The target, bacterial transcription elongation factor GreA: MACRTRPDEGKRIGSPIVHTPSRARRDRRIGMDFLTPDEKRKLETRLEELRANRPRLSQRIAEARALGDLKENAEYHSAREQQGLEEAEIRRIEERLARAHVIDDNSRRAEDVVFLGSTVKLREVSSGDVDVYRLVGEASRDPSSDVIEVTASSPMGEALMKARVGEQIRVKAPRGIKTFEIVELL

The starting design, a 94-residue minibinder: SDEEEKNFKKVEKAYKKMEKEFLKTKGLSKKERRKILKELMDDFLKEVKKYLPEEYEKVKEIMDDYFDYFVENVGNPNIPKQMRRLFKQMFFAQ

Predicted structure:
């Protein structure tokens, strides 16, 4: 399954090659489309506006066709052009919303995957202690921070990478194996 | 293993002792706090070297990075929490 280019997936959705020159790498590329909650809301609002305008444009086109002269033809072509532009934008927004991952705390079950830059709440199972950790490439060692920085190369960082909310991770250290539960992605 | 856990507990206990004694310096001059904290850190690091020798160099580097911050900020009510967080950073996250 190294190839992610199944014909029905790529061809039916109308976006097979647009995503990747190398389909396997593009389907799994790092830095996939992410949306903040605000960005998602803006796109959803714009999509609603465009969808609400569909009947108005259809009526405008129908009325232009019924009039039957040169001015009618100019209005008809203008209305058809606007319809084309708006339908293209609708498809673009729909595709982006379908593919993008929203970074928020409410997506715990489906999209709560820890990756570099994630801030997570962990519970140590044996003690019940709860602390907030951030997965980083290099620790800033900021003493005033409210979070514990975890480097990606550390045993905990390696165990956290790509883990999901609700999972327990086992961290092997000289001090013994410690188990942490990923409580939530912040 | 039981021995590894016992060694870690000894280092943890030494760290808590250092935290407790450092907080008593709240009313002292900056010069006196620096001297006392240095002595407390040296005592703690001796325990790290004895019981967790493979962690010693990393722990020393991290403690040195935080030294001036703790001296300057001993009166801040967040210092005990920040010291506990640092302990976890040294032994779980780095």
């Amino acid at each position: 399954m190294a190839c992610r280019t199944r014909p029905d997936e790529g061809k039916r959705i109308g976006s097979p090659i647009v995503h990747t020159p190398s389909r396997a790498r593009r389907d799994r590329r790092i830095g996939m489309d992410f949306l903040t909650p605000d960005e998602k809301r803006k796109l959803e609002t714009r999509l609603e506006e465009l969808r609400a305008n569909r009947p108005r444009l259809s009526q405008r086109i129908a009325e232009a066709r019924a009039l039957g002269d040169l001015k009618e033809n100019a209005e008809y072509h203008s209305a058809r052009e606007q319809q084309g532009l708006e339908e293209a934008e609708i498809r673009r927004i729909e595709e982006r919303l379908a593919r993008a991952h929203v970074i928020d705390d409410n997506s715990r079950r489906a999209e709560d995957v820890v990756f570099l830059g994630s801030t997570v709440k962990l519970r140590e199972v044996s003690s019940g202690d709860v602390d907030v950790y951030r997965l980083v490439g290099e620790a800033s060692r900021d003493p005033s921070s409210d979070v514990i920085e975890v480097t990606a190369s550390s045993p905990m960082g390696e165990a956290l990478m790509k883990a999901r909310v609700g999972e327990q991770i086992r961290v092997k250290a000289p001090r013994g194996i410690k188990t942490f539960e990923i409580v939530e992605l912040l | 293993s039981d021995e590894e856990e016992k060694n870690f507990k000894k280092v943890e206990k030494a760290y808590k002792k250092m935290e407790k004694e450092f907080l008593k310096t709240k009313g002292l001059s900056k010069k006196e706090r620096r001297k006392i904290l240095k002595e407390l850190m040296d005592d703690f690091l001796k325990e790290v070297k004895k019981y967790l020798p493979e962690e010693y160099e990393k722990v020393k580097e991290i403690m040195d990075d935080y030294f001036d911050y703790f001296v300057e900020n001993v009166g801040n009510p967040n210092i005990p929490k920040q010291m506990r967080r640092l302990f976890k950073q040294m032994f779980f996250a780095q």

The site on GreA centred on a loop from Arg141 to Asp146, together with strand residues such as Asp131, Ile148 and Thr151 and a patch from Ala173 to Lys178. Below, residues numbered above 100 belong to the target and all others to the binder. Every structure and outcome here came from computation, and none was measured.

The binder's helix 3 lay against target Arg141 and Pro143, helix 4 ran across Asp146, Ile148 and Val150, and Phe8 in helix 1 met Arg175. Each variant was built on the best design so far, called the template.

The first variant was Phe8Pro+Arg85Tyr. Phe8 had rested on Arg175, while Arg85 in helix 4 had paired with Asp146, touched Ile148 and hydrogen-bonded to the Ser145 backbone. The variant ranked far lower, and it could not be placed reliably on the target. Proline may have disrupted helix 1, although the loss of arginine could also have contributed.

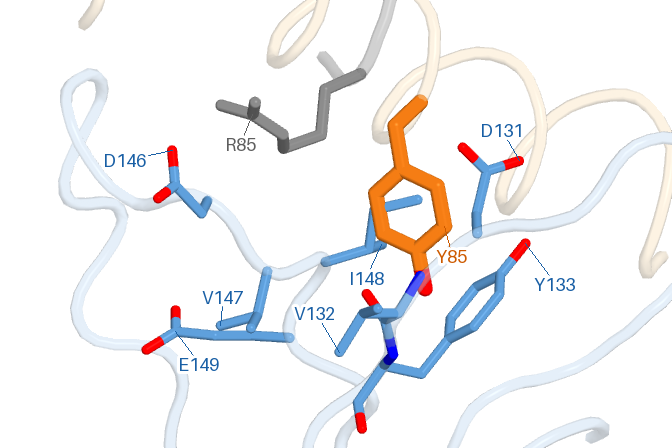
Arg85Tyr laid onto the starting pose, with the old side chain gray, the new one orange and target residues, including Asp131, Asp146 and Ile148, blue. These views use one predicted model apiece and draw its polar contacts as dashes; the discussion ignores those that don't recur across predictions.

Asp65Val+Gln82Lys replaced a helix 3 aspartate that formed a salt bridge with Arg141 and a helix 4 glutamine that only grazed Pro143 and Ser144. The modelled interface improved greatly, and this became the template. Val65 sat against Pro143, while Lys82 paired with Asp146 and hydrogen-bonded to the backbone of Pro143 and Ser145. Binder Ile62 also gained contact with Arg141. The loop probably suited both replacements, offering a proline ring to valine and a cluster of oxygens to lysine.

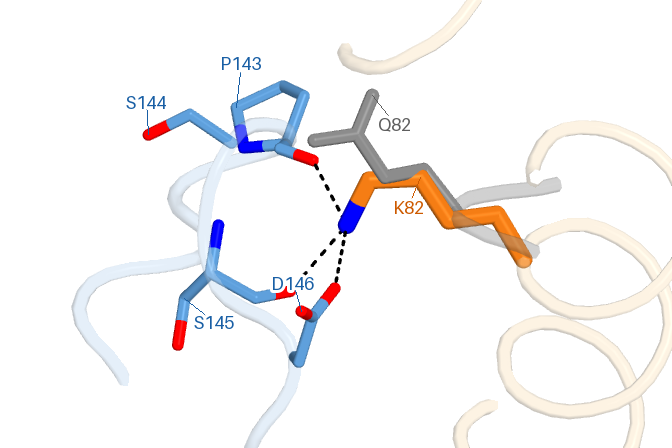
Gln82Lys beside target Pro143, Ser144, Ser145 and Asp146.

Next came Tyr66Phe+Phe92Tyr+Gln94Arg. Tyr66 in helix 3 had touched Pro143, Phe92 in helix 4 had met Lys178 and the Met156 backbone, and the terminal Gln94 had hydrogen-bonded to Arg141 and the Glu149 backbone. This was a much poorer predicted binder. Phe66 kept its contact and Tyr92 met Ala173, but Arg94 lost the glutamine's bonds, and binder Ala93 lost its own to Thr151 and Ser154. A loosened C-terminus was the likely cause.

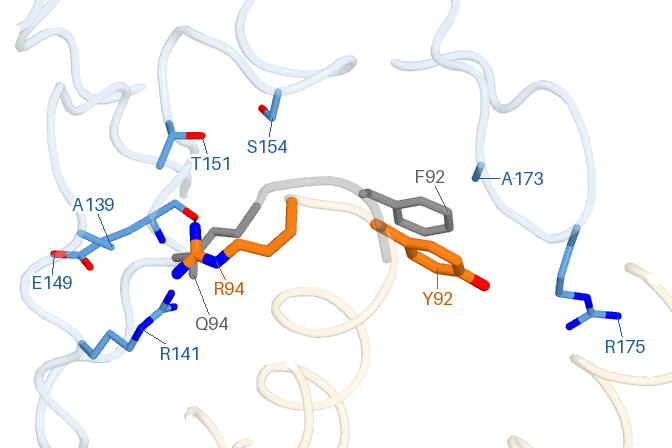
Phe92Tyr and Gln94Arg with target residues including Arg141, Glu149, Thr151 and Ala173.

Pro80Glu+Phe92Tyr changed a helix 4 proline with no lasting target contact, along with the phenylalanine lying on Lys178. The pair was predicted to improve binding, and both were carried forward. Tyr92 touched Ala173 as well as Lys178, though its backbone bond to Met156 was gone, and Glu80 found no regular partner. Broader aromatic contact or a more stable helix without proline could explain the gain.

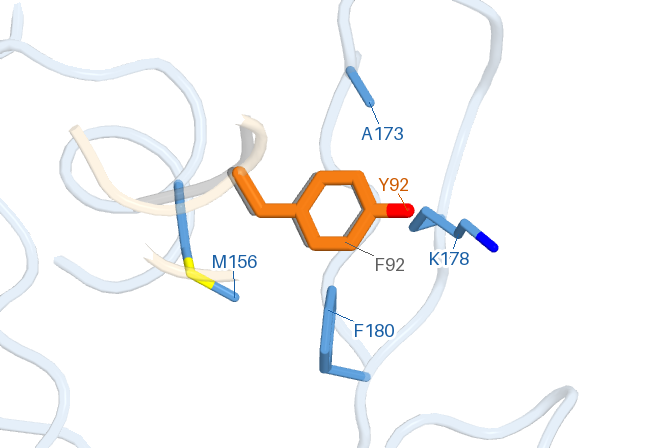
Phe92Tyr among target Met156, Ala173, Lys178 and Phe180.

In Tyr69Arg+Lys82Phe, the old helix 3 tyrosine had covered Pro143 and Ser144, and the lysine had held Asp146 and the loop backbone. By the model, the variant was far less likely to bind. Phe82 made no sustained contact, while Arg69 took over the salt bridge and backbone bonds. Supplying these from position 69 apparently could not make up for losing the tyrosine and lysine together.

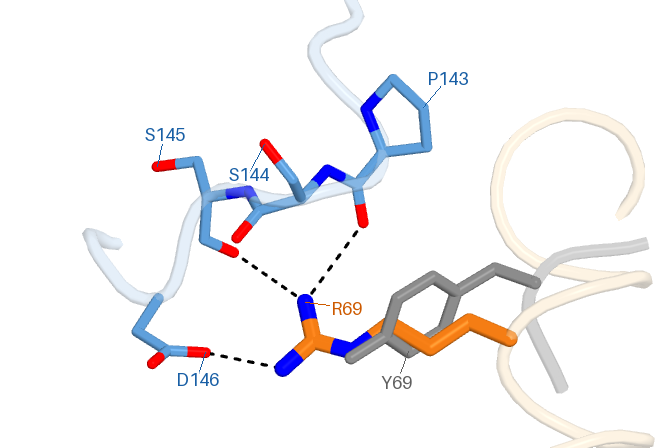
Tyr69Arg next to the target loop from Pro143 to Asp146.

Leu52Ile+Arg85Asn altered a loop leucine off the interface and the arginine that now bridged Asp131 and Asp146 and lay on Ile148. The ranking was essentially unchanged, so the template stayed. Asn85 kept the Ile148 contact without either salt bridge, suggesting that a positive charge was dispensable here.

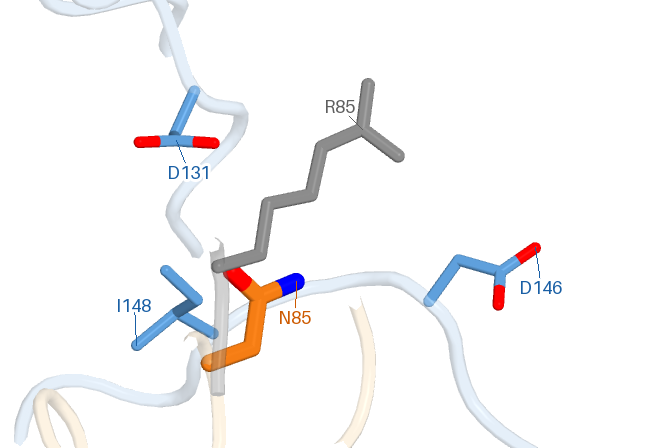
Arg85Asn with target Asp131, Asp146 and Ile148.

Phe8Lys+Tyr92Phe replaced two aromatic residues, the first resting on Pro174 and Arg175, the second on Ala173 and Lys178. The modelled interface deteriorated sharply. Lys8 retained only Pro174, whereas Phe92 kept both partners. A positive charge in place of a ring beside Arg175 was plausibly unfavorable, but the missing hydroxyl at position 92 may also have mattered.

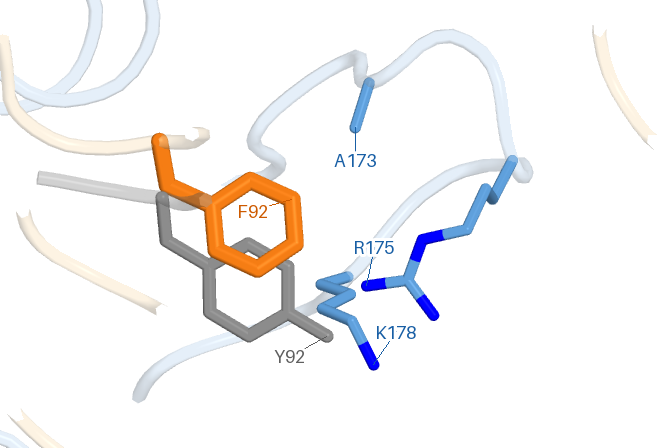
Tyr92Phe near target Ala173, Arg175 and Lys178.

Lys82Arg+Arg85Glu changed both binder partners of Asp146, of which Arg85 also paired with Asp131. The combination was predicted to impair binding severely. Arg82 preserved the bonds to the loop backbone, but neither position formed a salt bridge, and Glu85 sat close to Asp131. Repulsion between those carboxylates probably added to the cost of leaving Asp146 unpaired.

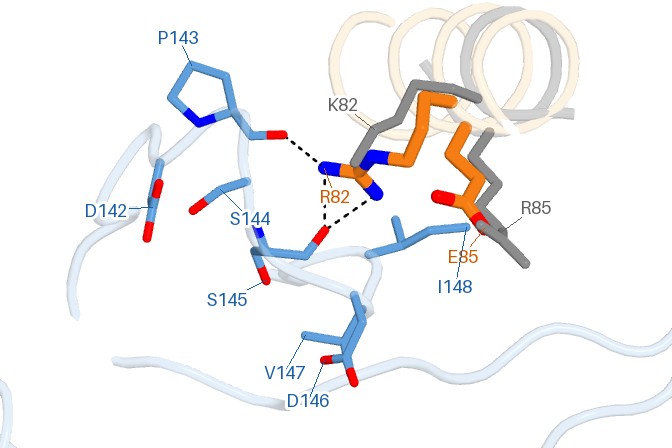
Lys82Arg and Arg85Glu along target Asp142 to Ile148.

Glu5Thr+Phe91Tyr involved the rim, where Glu5 in helix 1 had brushed Arg175 and Phe91 in helix 4 had brushed Pro174. It ranked far below the template. Both new residues remained marginal, binder Gln94 lost its hydrogen bond to Arg141, and Gln89 gained contact with Ile148. These small shifts did not readily explain so large a drop.

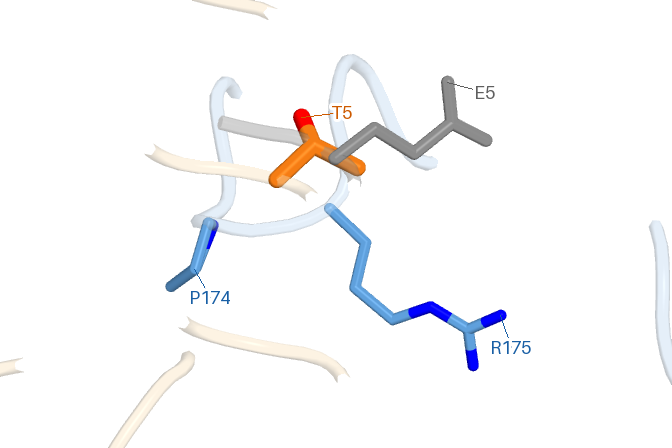
Glu5Thr beside target Pro174 and Arg175.

Lys82Glu+Lys88Asn removed two helix 4 lysines, one engaging Asp146 and the loop backbone, the other Asp129, Asp131 and Ile148. The result was a far poorer predicted binder. Glu82 let go of the loop, Asn88 hydrogen-bonded to Lys178 instead, and binder Arg85 lost its salt bridge to Asp146. This acidic surface probably disfavored such a loss of positive charge.

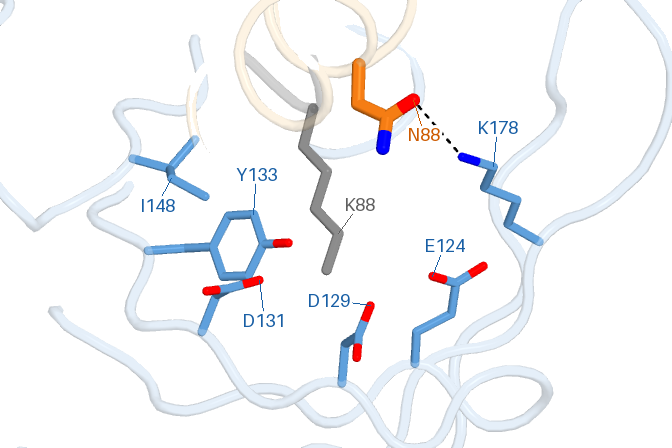
Lys88Asn with target residues including Glu124, Asp129, Asp131 and Lys178.

In Glu4Asp+Phe91Tyr, both original residues, in helices 1 and 4, had only skimmed Pro174. Binding became much less likely, by the model. Asp4 had no persistent contact and Tyr91 stayed peripheral, so the contacts gave no clear reason. Both variants containing Phe91Tyr fared badly, which cast suspicion on the added hydroxyl without isolating it.

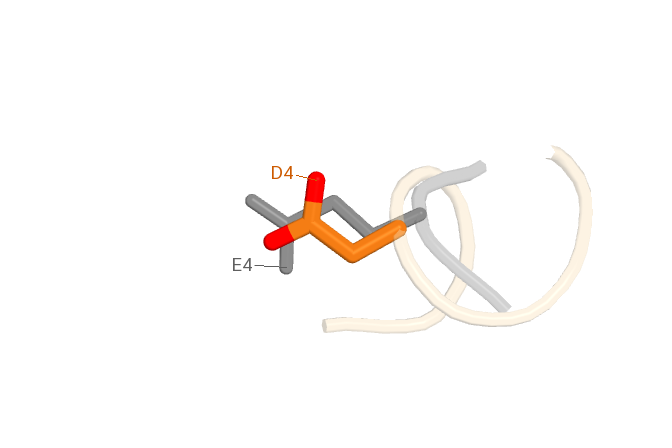
Glu4Asp, with the old binder laid onto the new pose and no target residue near enough to draw.

Glu57Asp+Gln89Ile+Met90Leu combined one replacement in helix 3 with two in helix 4. Of the old residues, only Gln89 had reached the target, lightly touching Arg141 and Ile148. Predicted binding stayed about the same, and the template was kept. Ile89 merely grazed Ile148 and the other two stayed off the interface, consistent with the small effect.

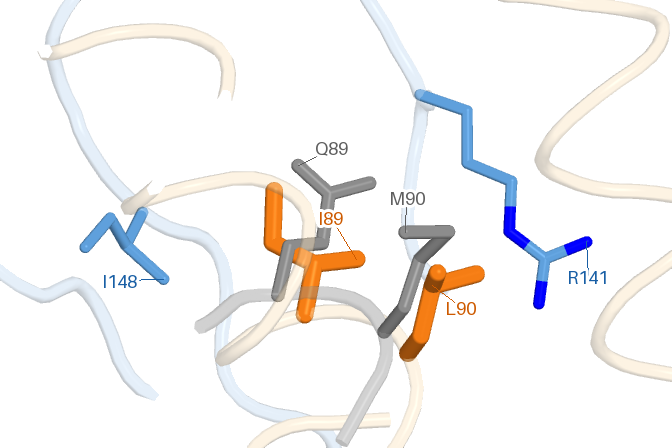
Gln89Ile and Met90Leu with target Arg141 and Ile148.

Phe8Leu+Ile62Met+Lys82Ile spanned three helices. Phe8 had lain on Pro174 and Arg175, Ile62 on Arg141, and Lys82 had gripped the loop around Asp146. This variant ranked much lower, and no dependable binding geometry emerged. Isoleucine cannot supply lysine's polar bonds, which offered one possible explanation among the three changes.

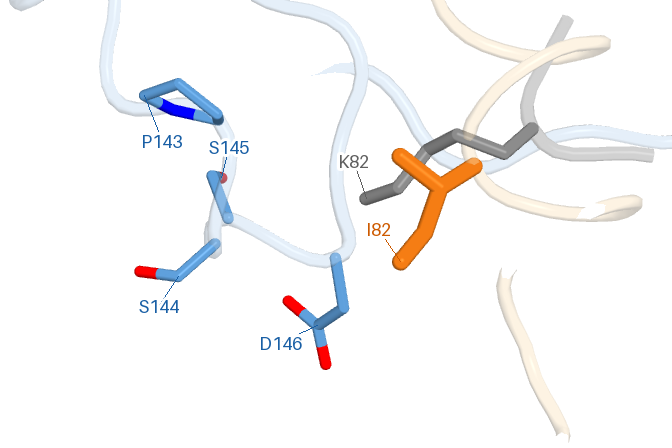
Lys82Ile with target Pro143 through Asp146.

Phe8Leu+Val65Tyr exchanged the ring on Pro174 and Arg175 and the valine nestled against Arg141 and Pro143. The modelled interface deteriorated markedly. Leu8 no longer reached Arg175, Tyr65 lost Pro143, and binder Gln94 lost its bond to Arg141. Leucine may have lacked the flat face that suits arginine, and tyrosine may have been too large for valine's place.

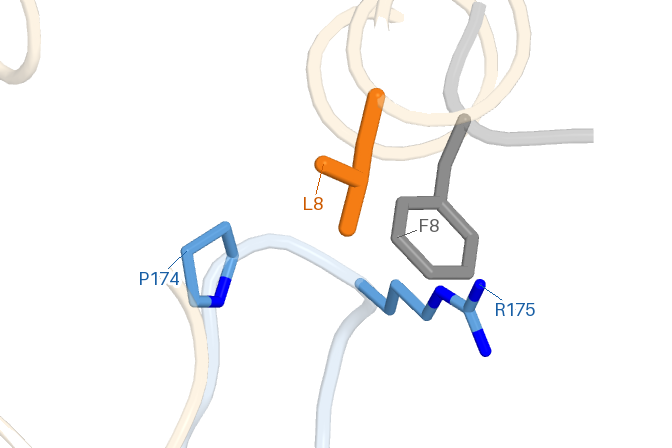
Phe8Leu next to target Pro174 and Arg175.

Leu52Ala+Arg85Met+Ala93Tyr changed the noncontacting loop leucine, the arginine between Asp131 and Asp146, and a helix 4 alanine that sat on Val150. Together they were predicted to impair binding strongly. Tyr93 nevertheless kept its backbone bonds and added contacts with Tyr133, Ile148 and Met156. Met85 formed no salt bridges, and binder Lys88 lost Asp129 and Ile148. The bulky ring may have crowded its neighbors, or trimming Leu52 may have destabilized the fold.

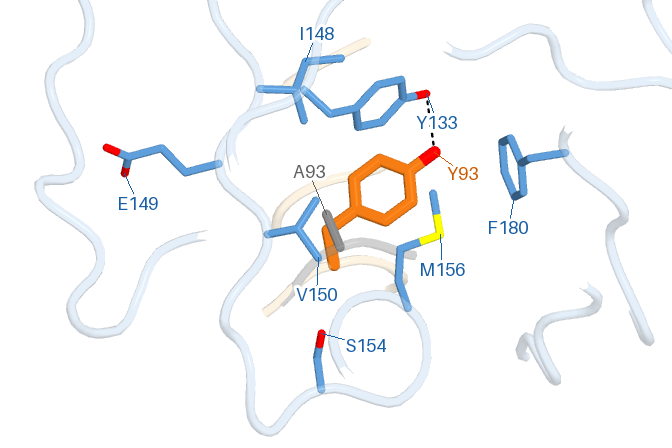
Ala93Tyr among target residues including Tyr133, Ile148, Val150 and Met156.

Phe91Leu+Tyr92His replaced adjacent rings, one at the edge of Pro174 and the other on Ala173 and Lys178. The variant was a much poorer predicted binder. Neither new residue held on to the target, and hydrogen bonds from Ala93 to Thr151 and from Gln94 to Arg141 and Glu149 disappeared. One or both original rings probably helped seat the C-terminus.

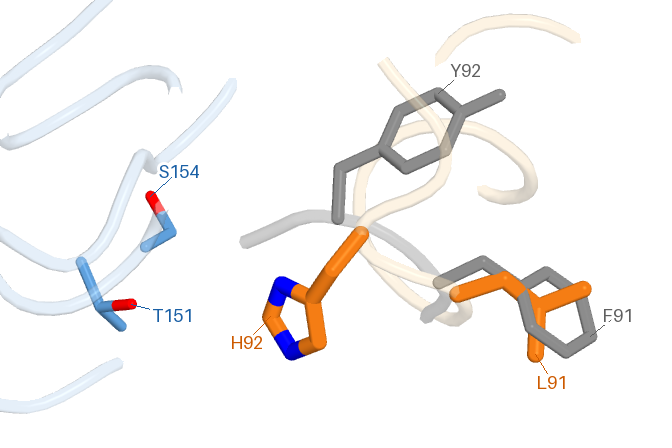
Tyr92His and Phe91Leu near target Thr151 and Ser154, with the old binder laid onto the new pose.

In Glu3Gln+Arg85His+Gln89Ile, Glu3 in helix 1 had lacked a target partner, Arg85 had bridged Asp131 and Asp146, and Gln89 had brushed Arg141 and Ile148. The variant ranked higher and became the template. His85 hydrogen-bonded to Asp131, both His85 and Ile89 lay against Ile148, and Gln3 remained off the interface. Binder Tyr92 and Ala93 gained backbone bonds to Met156 and Thr151, respectively. Those bonds had also appeared in the neutral variant containing Gln89Ile, so joint coverage of Ile148 was a likelier reason, though no replacement was tested alone.

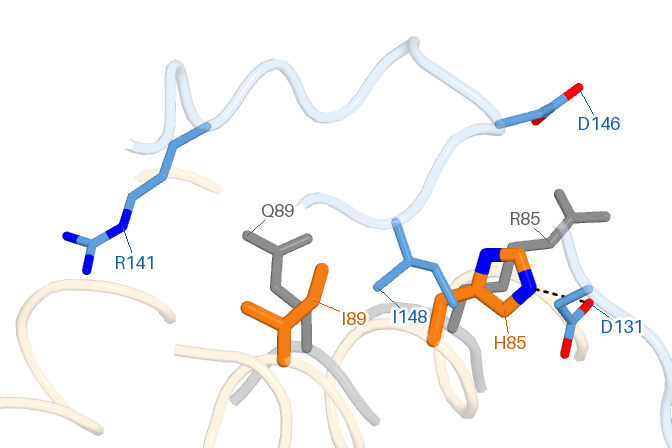
Arg85His and Gln89Ile with target Asp131, Arg141, Asp146 and Ile148.

That template was the best design overall. It carried Glu3Gln+Asp65Val+Pro80Glu+Gln82Lys+Arg85His+Gln89Ile+Phe92Tyr, ranked far higher than the start and had a confidently predicted interface.

Its sequence: SDQEEKNFKKVEKAYKKMEKEFLKTKGLSKKERRKILKELMDDFLKEVKKYLPEEYEKVKEIMDVYFDYFVENVGNPNIEKKMRHLFKIMFYAQ

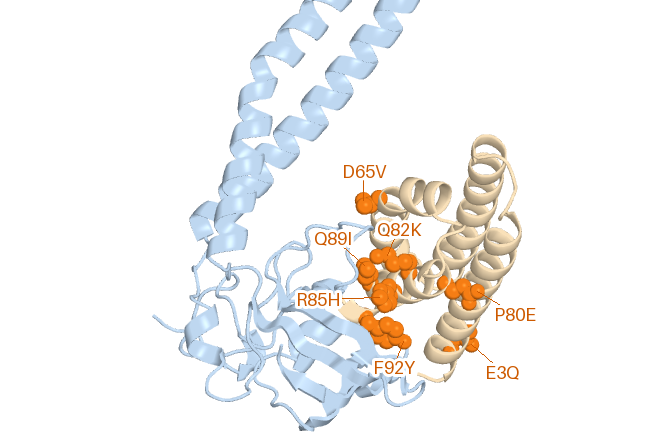
The whole final complex, with the target pale blue, the binder pale orange and side chains that differ from the start as orange spheres.

The predictions favored a binder that held GreA's Arg141 to Asp146 loop in two ways. Ile62, a compact Val65 and the rings of Tyr66 and Tyr69 provided a largely nonpolar surface for Arg141 and Pro143, while Lys82 engaged the loop backbone and Asp146. Further along helix 4, the preferred arrangement was histidine at 85 and isoleucine at 89 over target Ile148, with Lys81 and Lys88 facing the acidic patch around Asp131. Position 85 did not need a positive charge. Phenylalanine at 8 and tyrosine at 92 suited the Ala173 to Lys178 patch, and a small Ala93 followed by Gln94 secured the C-terminus through hydrogen bonds.

The predictions disfavored variants that replaced Lys82, put acidic residues at 82 or 85, removed the ring at 8, altered Phe91 or placed bulky side chains at 65, 93 or 94. Each of these came with other replacements, so they are patterns rather than isolated effects. Extra contacts alone did not ensure better predicted binding, and the favored designs added theirs while keeping both the target loop and the binder's C-terminus engaged.